The binder, a nanobody, covers a surface made of one strand and its neighbouring helices on an OmpA-like domain-containing protein from Burkholderiales.

Target sequence: MIVVEGHADRLGSTAYNQTLSLQRADAVKAYLVTSGGFDPAKVTTAGKGETAPTTKPEDCQASLHQAALRLCLQPDRRVDVEVNGTR

Starting nanobody: QVQLQESGGGSVQAGGSLRLSCVASGSFSSINAIDWYRQAPGKQRELVAGITSGGRTNYGDFVKGRFTISRDNAKNTVYLQMDSLKPEDTAVYYCAAYLRRSSNSLTVYWGHGTQVTVSS

Predicted structure:
């Protein structure tokens, strides 16, 4: 079983980020299936929007210039993939 | 930690060429693969091309030999050479870097995207 969880940084609306995070997850699933040979029935996708960041608020403060803030938040623009056994 | 910056997008006439670059900062040598995706308005994000750390490449079916992915480890850069461009290639192009976290997990980081517009 493969769990594919999409994420977004906190810039943008909650609705936009939910959609974006799922789109990212779905793109990764498609890659795993077509290029990795995984069974699509064993790959699940979810979008978490901006609700599960890996960056800390104190490190990426709103006082940064916009470009610097966007670079600081890069680690949150991600998809996490966990591979569990088939049993 | 990996940061990704796409560049090389722009406007070109049909039949023309563009070369996209994805510059990775941080630990580029830990990246298992870098892929290019594209997304046109109203469409799902689709794989264009990918390259692994060992140099193996793959391409989406629509590419049909028109695009070439390559990497330059000295510059921490992956290139997408796009030739024979068609209006249907118009989209935002994103690079995505795949980093293994453990034997059973990986994380995919995404760039911001670069716009490619192909006019007739």
């Amino acid at each position: 079983m493969i769990v594919v969880e999409g994420h977004a940084d906190r810039l943008g609306s909650t609705a936009y980020n939910q959609t974006l995070s799922l789109q990212r997850a779905d793109a990764v699933k498609a890659y795993l299936v077509t290029s990795g040979g995984f069974d699509p029935a064993k790959v699940t996708t979810a979008g978490k929007g901006e609700t599960a960041p890996t960056t800390k608020p104190e490190d990426c403060q709103a006082s940064l210039h916009q470009a610097a803030l966007r670079l600081c938040l890069q680690p949150d623009r991600r998809v996490d993939v966990e591979v569990n056994g088939t049993r | 930690q990996v940061q990704l910056q796409e560049s090389g997008g722009g406007s070109v006439q049909a039949g023309g060429s563009l070369r996209l670059s994805c510059v990775a900062s941080g630990s580029f040598s830990s990246i298992n693969a870098i892929d290019w995706y594209r997304q046109a308005p109203g469409k799902q994000r689709e794989l264009v091309a990918g390259i692994t750390s060992g140099g193996r490449t793959n391409y989406g079916d629509f590419v049909k030999g028109r695009f070439t992915i390559s990497r330059d480890n000295a510059k921490n850069t992956v290139y997408l050479q796009m030739d024979s461009l068609k209006p249907e290639d118009t989209a935002v192009y994103y690079c995505a870097a795949y980093l293994r976290r453990s034997s059973n997990s990986l994380t995919v980081y995404w760039g911001h995207g670069t716009q490619v517009t192909v006019s007739s």

The nanobody's CDR3 loop pairs with the target strand through backbone hydrogen bonds, while CDR1 and framework residues meet the helices. Numbering is sequential along each chain, without an antibody scheme. Every effect described rests on a model's rating of a predicted interface, so structures and outcomes alike are computed, not measured. Each round begins from the working design, the best so far.

## Round 1

What does N104D, in CDR3, do to the starting design?

It is predicted to diminish binding. Aspartate keeps asparagine's backbone hydrogen bond with target Val83, but binder Gln3 loses its bond to the backbone of target Leu71. The local contacts do not explain the decline, and Asn104 stays.

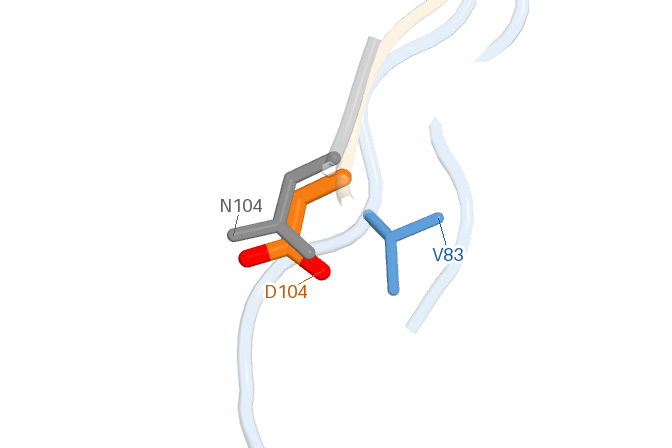
N104D beside target Val83, with the old side chain gray, the new one orange and the target blue. These views use one predicted model apiece and draw its polar contacts as dashes; the text goes by what most predictions agree on, which may be fewer bonds.

## Round 2

How does T107P, further along CDR3, fare?

It is predicted to destabilize the complex greatly. Binder Thr107 rests against target Arg78 and hydrogen-bonds to Asp80, whereas the variant cannot be placed reliably. Proline lacks the hydroxyl and restricts the backbone, and either change could upset the paired strand.

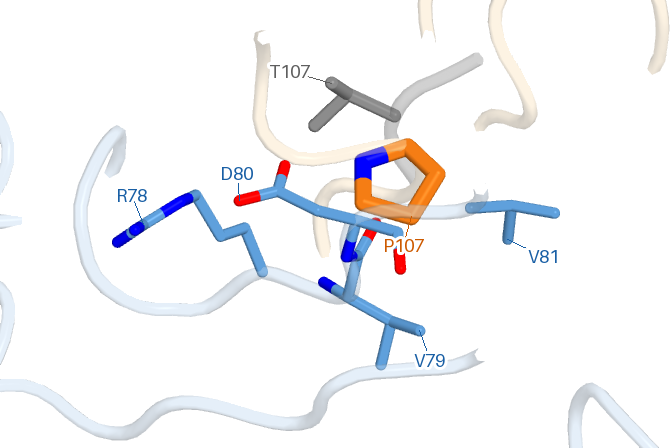
T107P laid onto the earlier pose, along target Arg78 to Val81.

## Round 3

What about T107I at the same position?

This too underperforms badly in silico, leaving no trustworthy pose. Isoleucine is branched like threonine and suits strands, but its side chain cannot hydrogen-bond to target Asp80. Both replacements remove the hydroxyl, which suggests that it matters. Thr107 is retained.

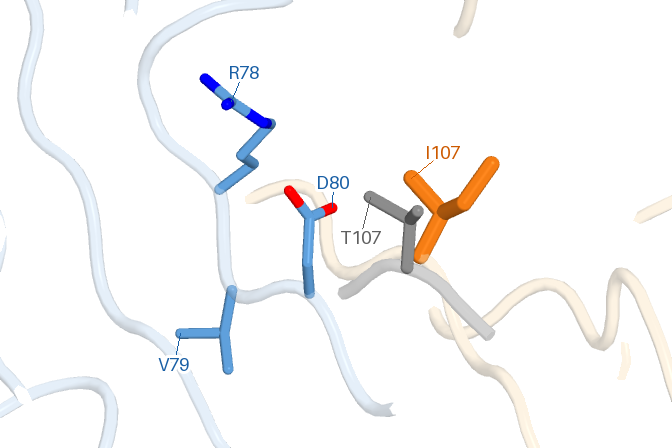
T107I superimposed on the earlier pose, with target Arg78, Val79 and Asp80.

## Round 4

What follows from pairing A33G in CDR1 with Y109P in CDR3?

The pair is far less likely to bind, by the model, and is dropped. Binder Ala33 only grazes target Tyr31, while Tyr109 lies against target Pro75 and Arg78. Trading that ring for proline is a plausible cause, but the variant's pose is uncertain and neither replacement is tested alone.

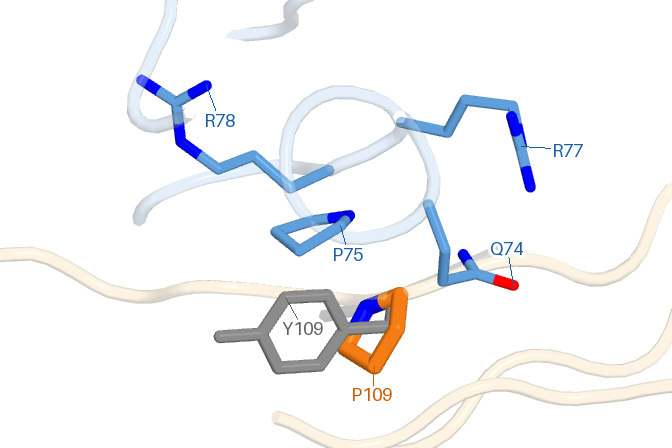
Y109P mapped onto the earlier pose, near target Gln74, Pro75, Arg77 and Arg78.

## Round 5

How do two CDR1 glutamates, A33E and D35E, affect the complex?

Together they are predicted to stabilize it. Position 33 goes from a glancing contact to a hydrogen bond with target Tyr31, and position 35 adds one while keeping its packing there. Longer side chains probably bring the carboxylates within reach of the tyrosine, though their contributions cannot be separated. Both enter the working design.

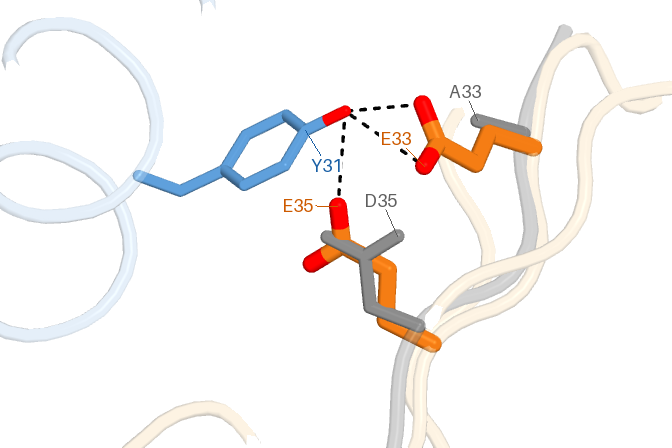
A33E and D35E around target Tyr31.

## Round 6

Do S105Y and Y109N, both in CDR3, help or hurt?

They are predicted to diminish binding sharply and are discarded. Binder Ser105 only brushes target Val81 and Glu82, while Tyr109 covers target Pro75 and Arg78. Without a dependable pose, added bulk at 105 and the lost ring at 109 both remain possible causes.

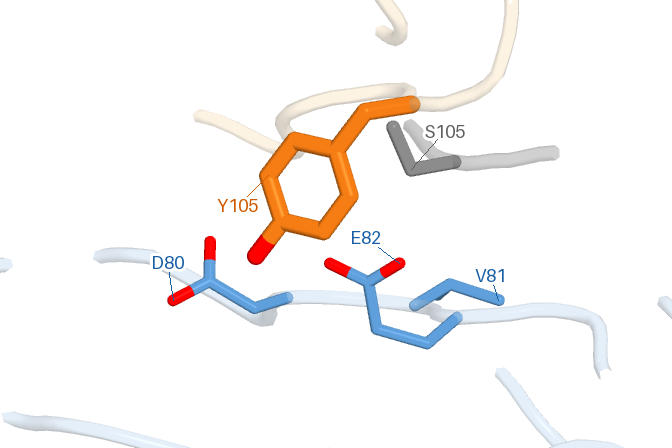
S105Y overlaid on the earlier pose, beside target Asp80, Val81 and Glu82.

## Round 7

What happens when N58D in CDR2 accompanies N104Y in CDR3?

The variant underperforms by a wide margin in silico, so both asparagines stay. Binder Asn58 hardly reaches target Tyr31 and Ser35, and Asn104 holds target Val83 through its backbone. These contacts offer no clear explanation, and the new arrangement is unresolved.

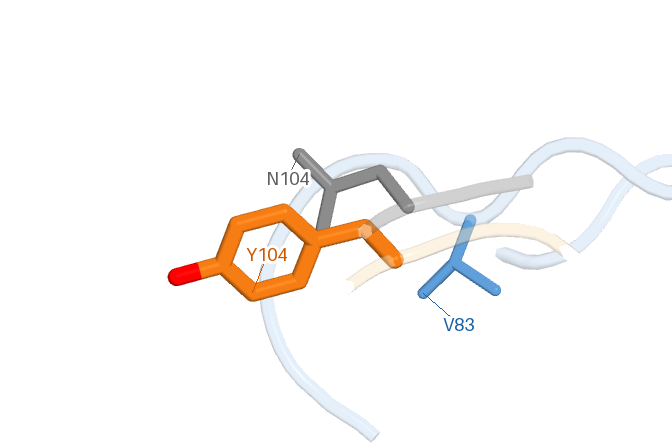
N104Y placed on the earlier pose, next to target Val83.

## Round 8

How does CDR1 respond to E33W?

The design becomes much less likely to bind, by the model, which finds no convincing placement. Tryptophan removes the carboxylate that hydrogen-bonds to target Tyr31. Since the starting design docks with alanine here, bulk is probably part of the problem. Glu33 remains.

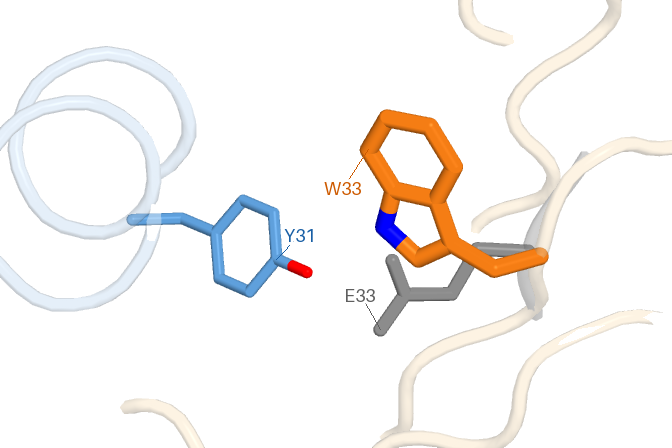
E33W laid onto the earlier pose, by target Tyr31.

## Round 9

What is the effect of S105R in CDR3?

It is predicted to boost binding. Where serine makes only slight contact, arginine lies along target Glu82, and binder Asn104 gains another hydrogen bond to the backbone of target Val83. A long, positive side chain plausibly suits this acidic neighbour. Arg105 joins the working design.

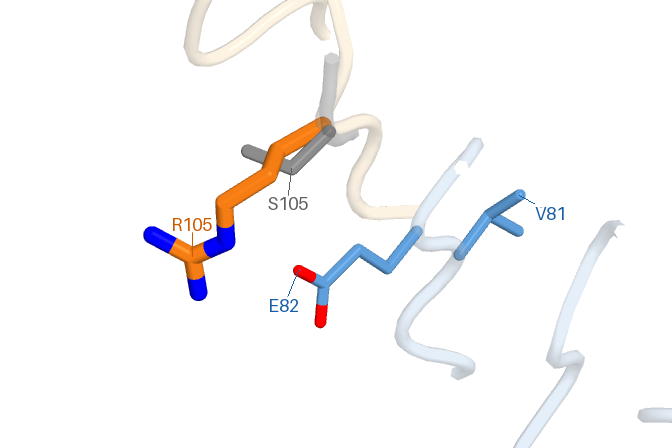
S105R with target Val81 and Glu82.

## Round 10

How do the conservative replacements E33D in CDR1 and Y109F in CDR3 fare together?

They underperform in silico and are set aside. Asp33 loses glutamate's hydrogen bond and packing with target Tyr31, while Phe109 still covers target Pro75 and Arg78. Packing against target Gln74 also shifts from binder Gln3 to Leu4. The shorter reach at 33 looks the likelier cause, although the missing tyrosine hydroxyl could contribute.

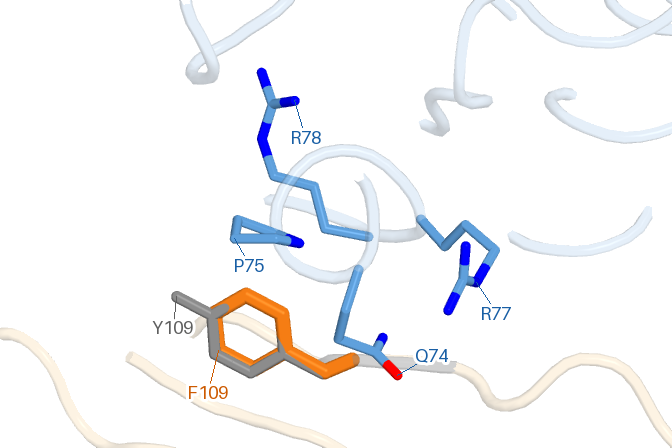
Y109F among target Gln74, Pro75, Arg77 and Arg78.

## Round 11

What comes of removing a CDR3 hydroxyl with Y98F?

Predicted binding is about the same. Either ring leans on target Tyr31, and binder Leu4 adds contact with target Gln74. The hydroxyl appears dispensable, but the working design keeps Tyr98.

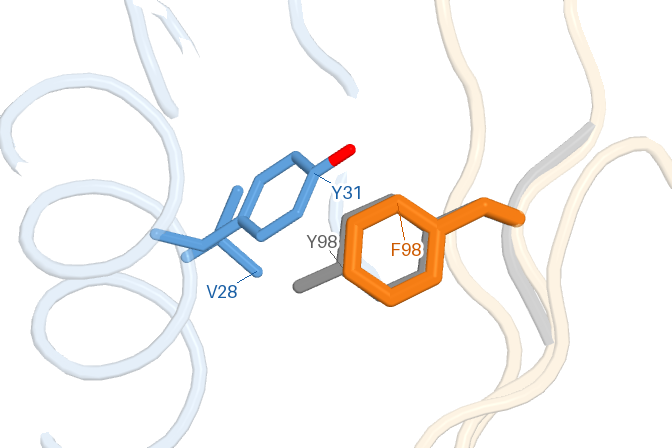
Y98F near target Val28 and Tyr31.

## Round 12

How does L106M in CDR3 compare?

It performs about equally in silico. Methionine preserves both leucine's backbone hydrogen bond and its packing with target Val81, suggesting that another hydrophobic side chain of similar size serves as well. Leu106 stays.

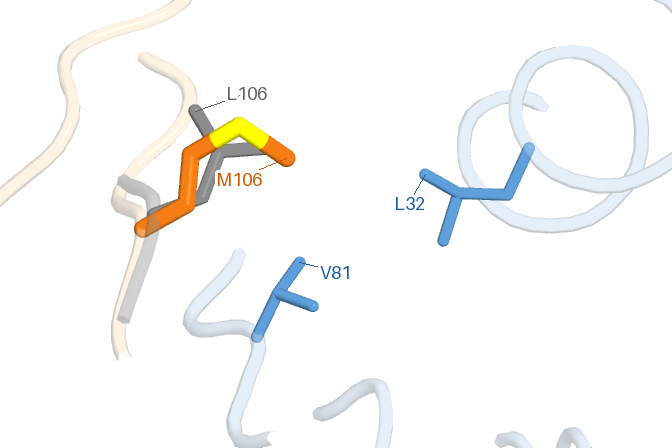
L106M with target Leu32 and Val81.

## Round 13

What does the smaller side chain of Y98T do in CDR3?

It outperforms the working design in silico and is carried forward. Unlike tyrosine, which touches target Tyr31, threonine makes no consistent target contact. Binder Leu47 now rests on Tyr31 while Glu35 loses its packing there, and binder Trp110 trades target Ala27 for Val79. Since phenylalanine changes little, removing the ring may be what lets the surfaces settle differently.

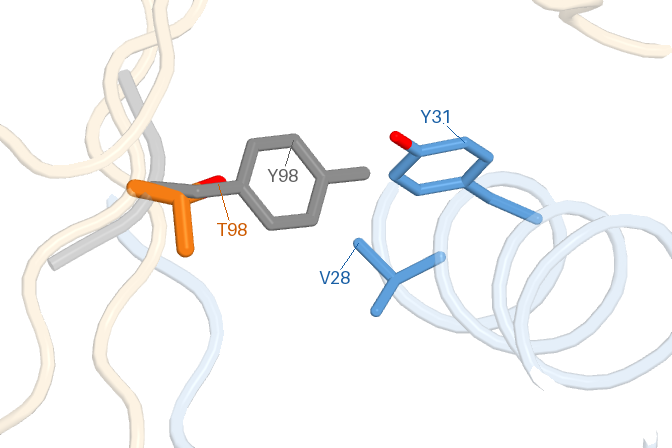
Y98T beside target Val28 and Tyr31.

## Round 14

What if R105K exchanges one positive CDR3 residue for another?

The complex is predicted to be about as stable. Lysine still lies against target Glu82 but lacks the salt bridge that arginine makes in the working design. Length or general positive charge may matter more than that particular bridge. Arg105 is kept.

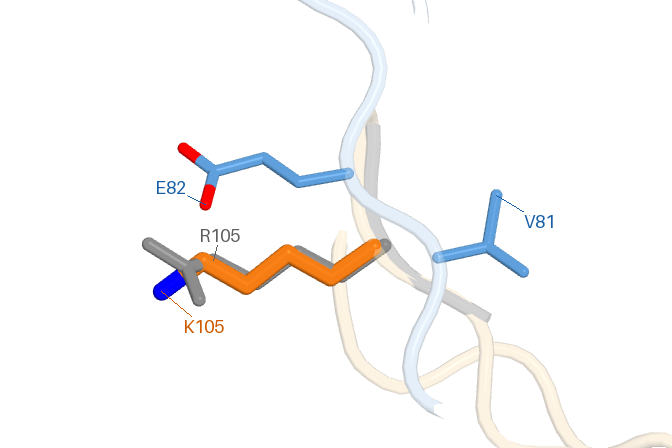
R105K alongside target Val81 and Glu82.

## Round 15

How does an acidic replacement in CDR3, L106D, perform?

It is predicted to destabilize the complex severely, and no reliable pose emerges. Leucine sits against target Val81, where a charged aspartate would probably shed water without finding a partner. The working design is unchanged.

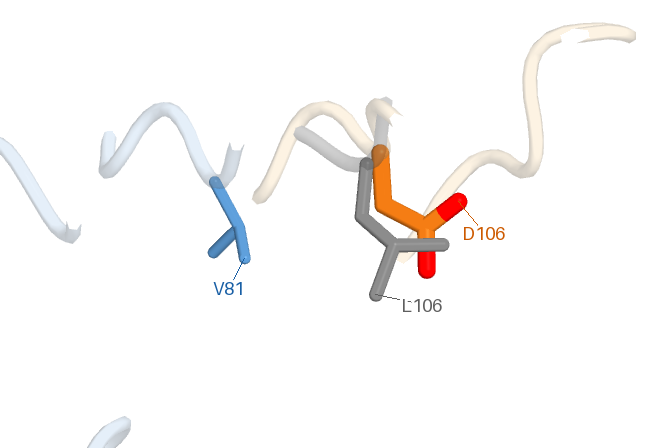
L106D superimposed on the earlier pose, at target Val81.

## Round 16

What does an aromatic ring bring to CDR3 in V108Y?

The variant is far less likely to bind, by the model. Tyrosine keeps valine's contact with target Val28 and backbone bond with Val79, and also reaches Val81. Binder Trp110 gains a backbone hydrogen bond to target Arg77, but Glu33 loses its packing against target Tyr31. The ring may crowd the space between helix and strand, so Val108 stays.

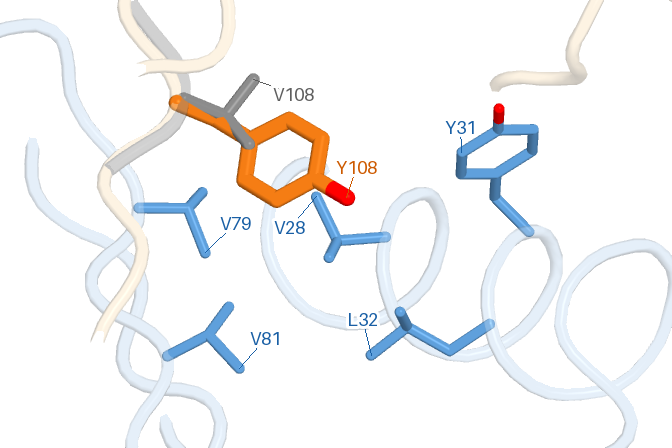
V108Y among target Val28, Tyr31, Leu32, Val79 and Val81.

## Round 17

Does moving a side-chain branch with L106I matter in CDR3?

Predicted binding hardly changes. Isoleucine holds the backbone hydrogen bond with target Val81 but loses leucine's packing there. Taken with methionine and aspartate, this suggests that hydrophobic character counts for more than exact fit. Leu106 remains.

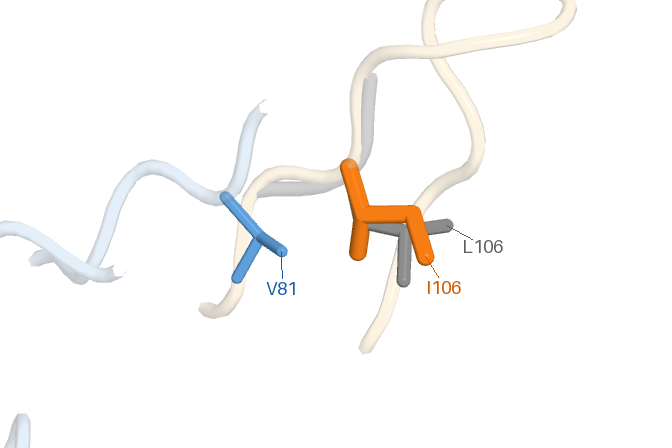
L106I next to target Val81.

## Round 18

What results from the adjacent CDR3 replacements V108W and Y109V?

They underperform heavily in silico and are not adopted. Trp108 keeps valine's contacts and adds target Tyr31 and Val81, while Val109 gives up tyrosine's close fit over target Pro75 and Arg78. Binder Glu35 replaces Glu33 in packing against Tyr31, and new hydrogen bonds reach target Gln23 and Arg77. Crowding at 108, the lost ring at 109, or both may outweigh these added contacts.

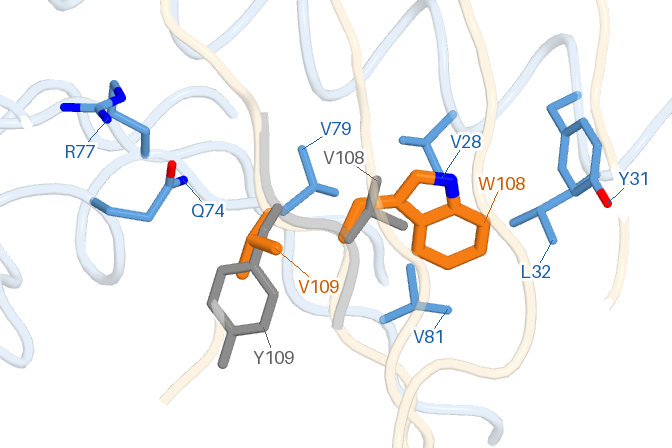
V108W and Y109V with target residues including Val28, Tyr31, Gln74, Arg77 and Val81.

## Round 19

How does N58I in CDR2 combine with V108K in CDR3?

The combination is predicted to diminish binding greatly and is dropped, its pose uncertain. Binder Asn58 only skims target Tyr31, whereas Val108 nestles against target Val28. A long, charged lysine in that hydrophobic spot is the likelier cause, though its effect is not isolated.

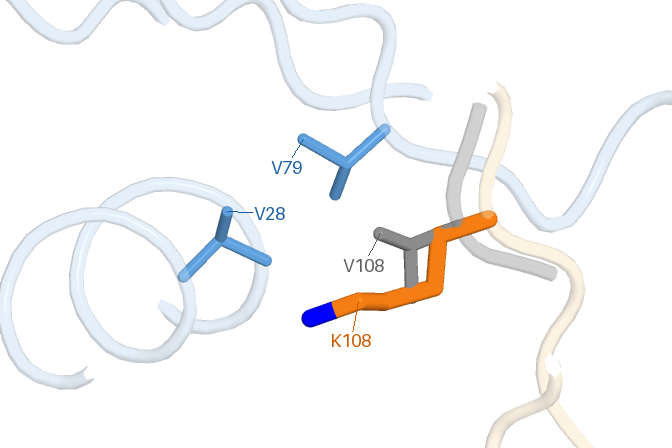
V108K overlaid on the earlier pose, near target Val28 and Val79.

## What the target wants

The best design comes from round 13 and carries A33E, D35E, Y98T and S105R. It far outperforms the start in silico, with a confidently predicted interface.

Final nanobody: QVQLQESGGGSVQAGGSLRLSCVASGSFSSINEIEWYRQAPGKQRELVAGITSGGRTNYGDFVKGRFTISRDNAKNTVYLQMDSLKPEDTAVYYCAATLRRSSNRLTVYWGHGTQVTVSS

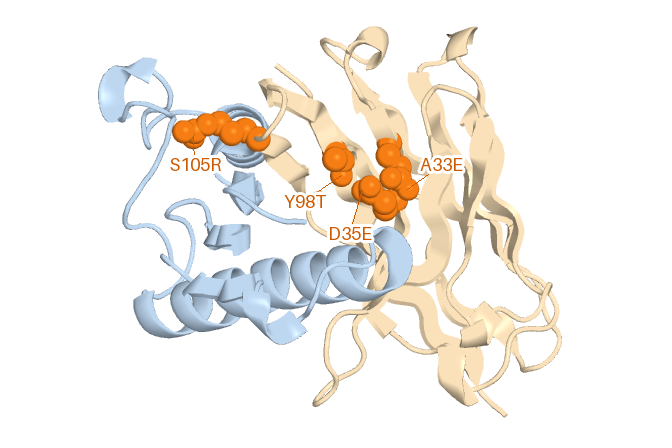
The final complex, with the target pale blue, the binder pale orange and side chains that differ from the start as orange spheres.

The predictions favor a binder whose positions 104, 106, 108 and 110 pair by backbone hydrogen bonds with target Val83, Val81, Val79 and Arg77. Along that stretch they prefer asparagine at 104, a long positive side chain at 105 by target Glu82, and a medium-sized hydrophobic one at 106. They also favor threonine at 107 for target Asp80, compact valine at 108 against target Val28, and probably an aromatic ring at 109 over target Pro75 and Arg78. Binder Trp110 makes broad contact but is never varied.

Around target Tyr31, the preferred combination is glutamate at binder positions 33 and 35, with threonine in place of a ring at 98. The predictions argue against proline in the paired strand, aspartate at 104 or 106, losing the hydroxyl at 107, and large rings at 33 or 108, even where a ring adds contacts.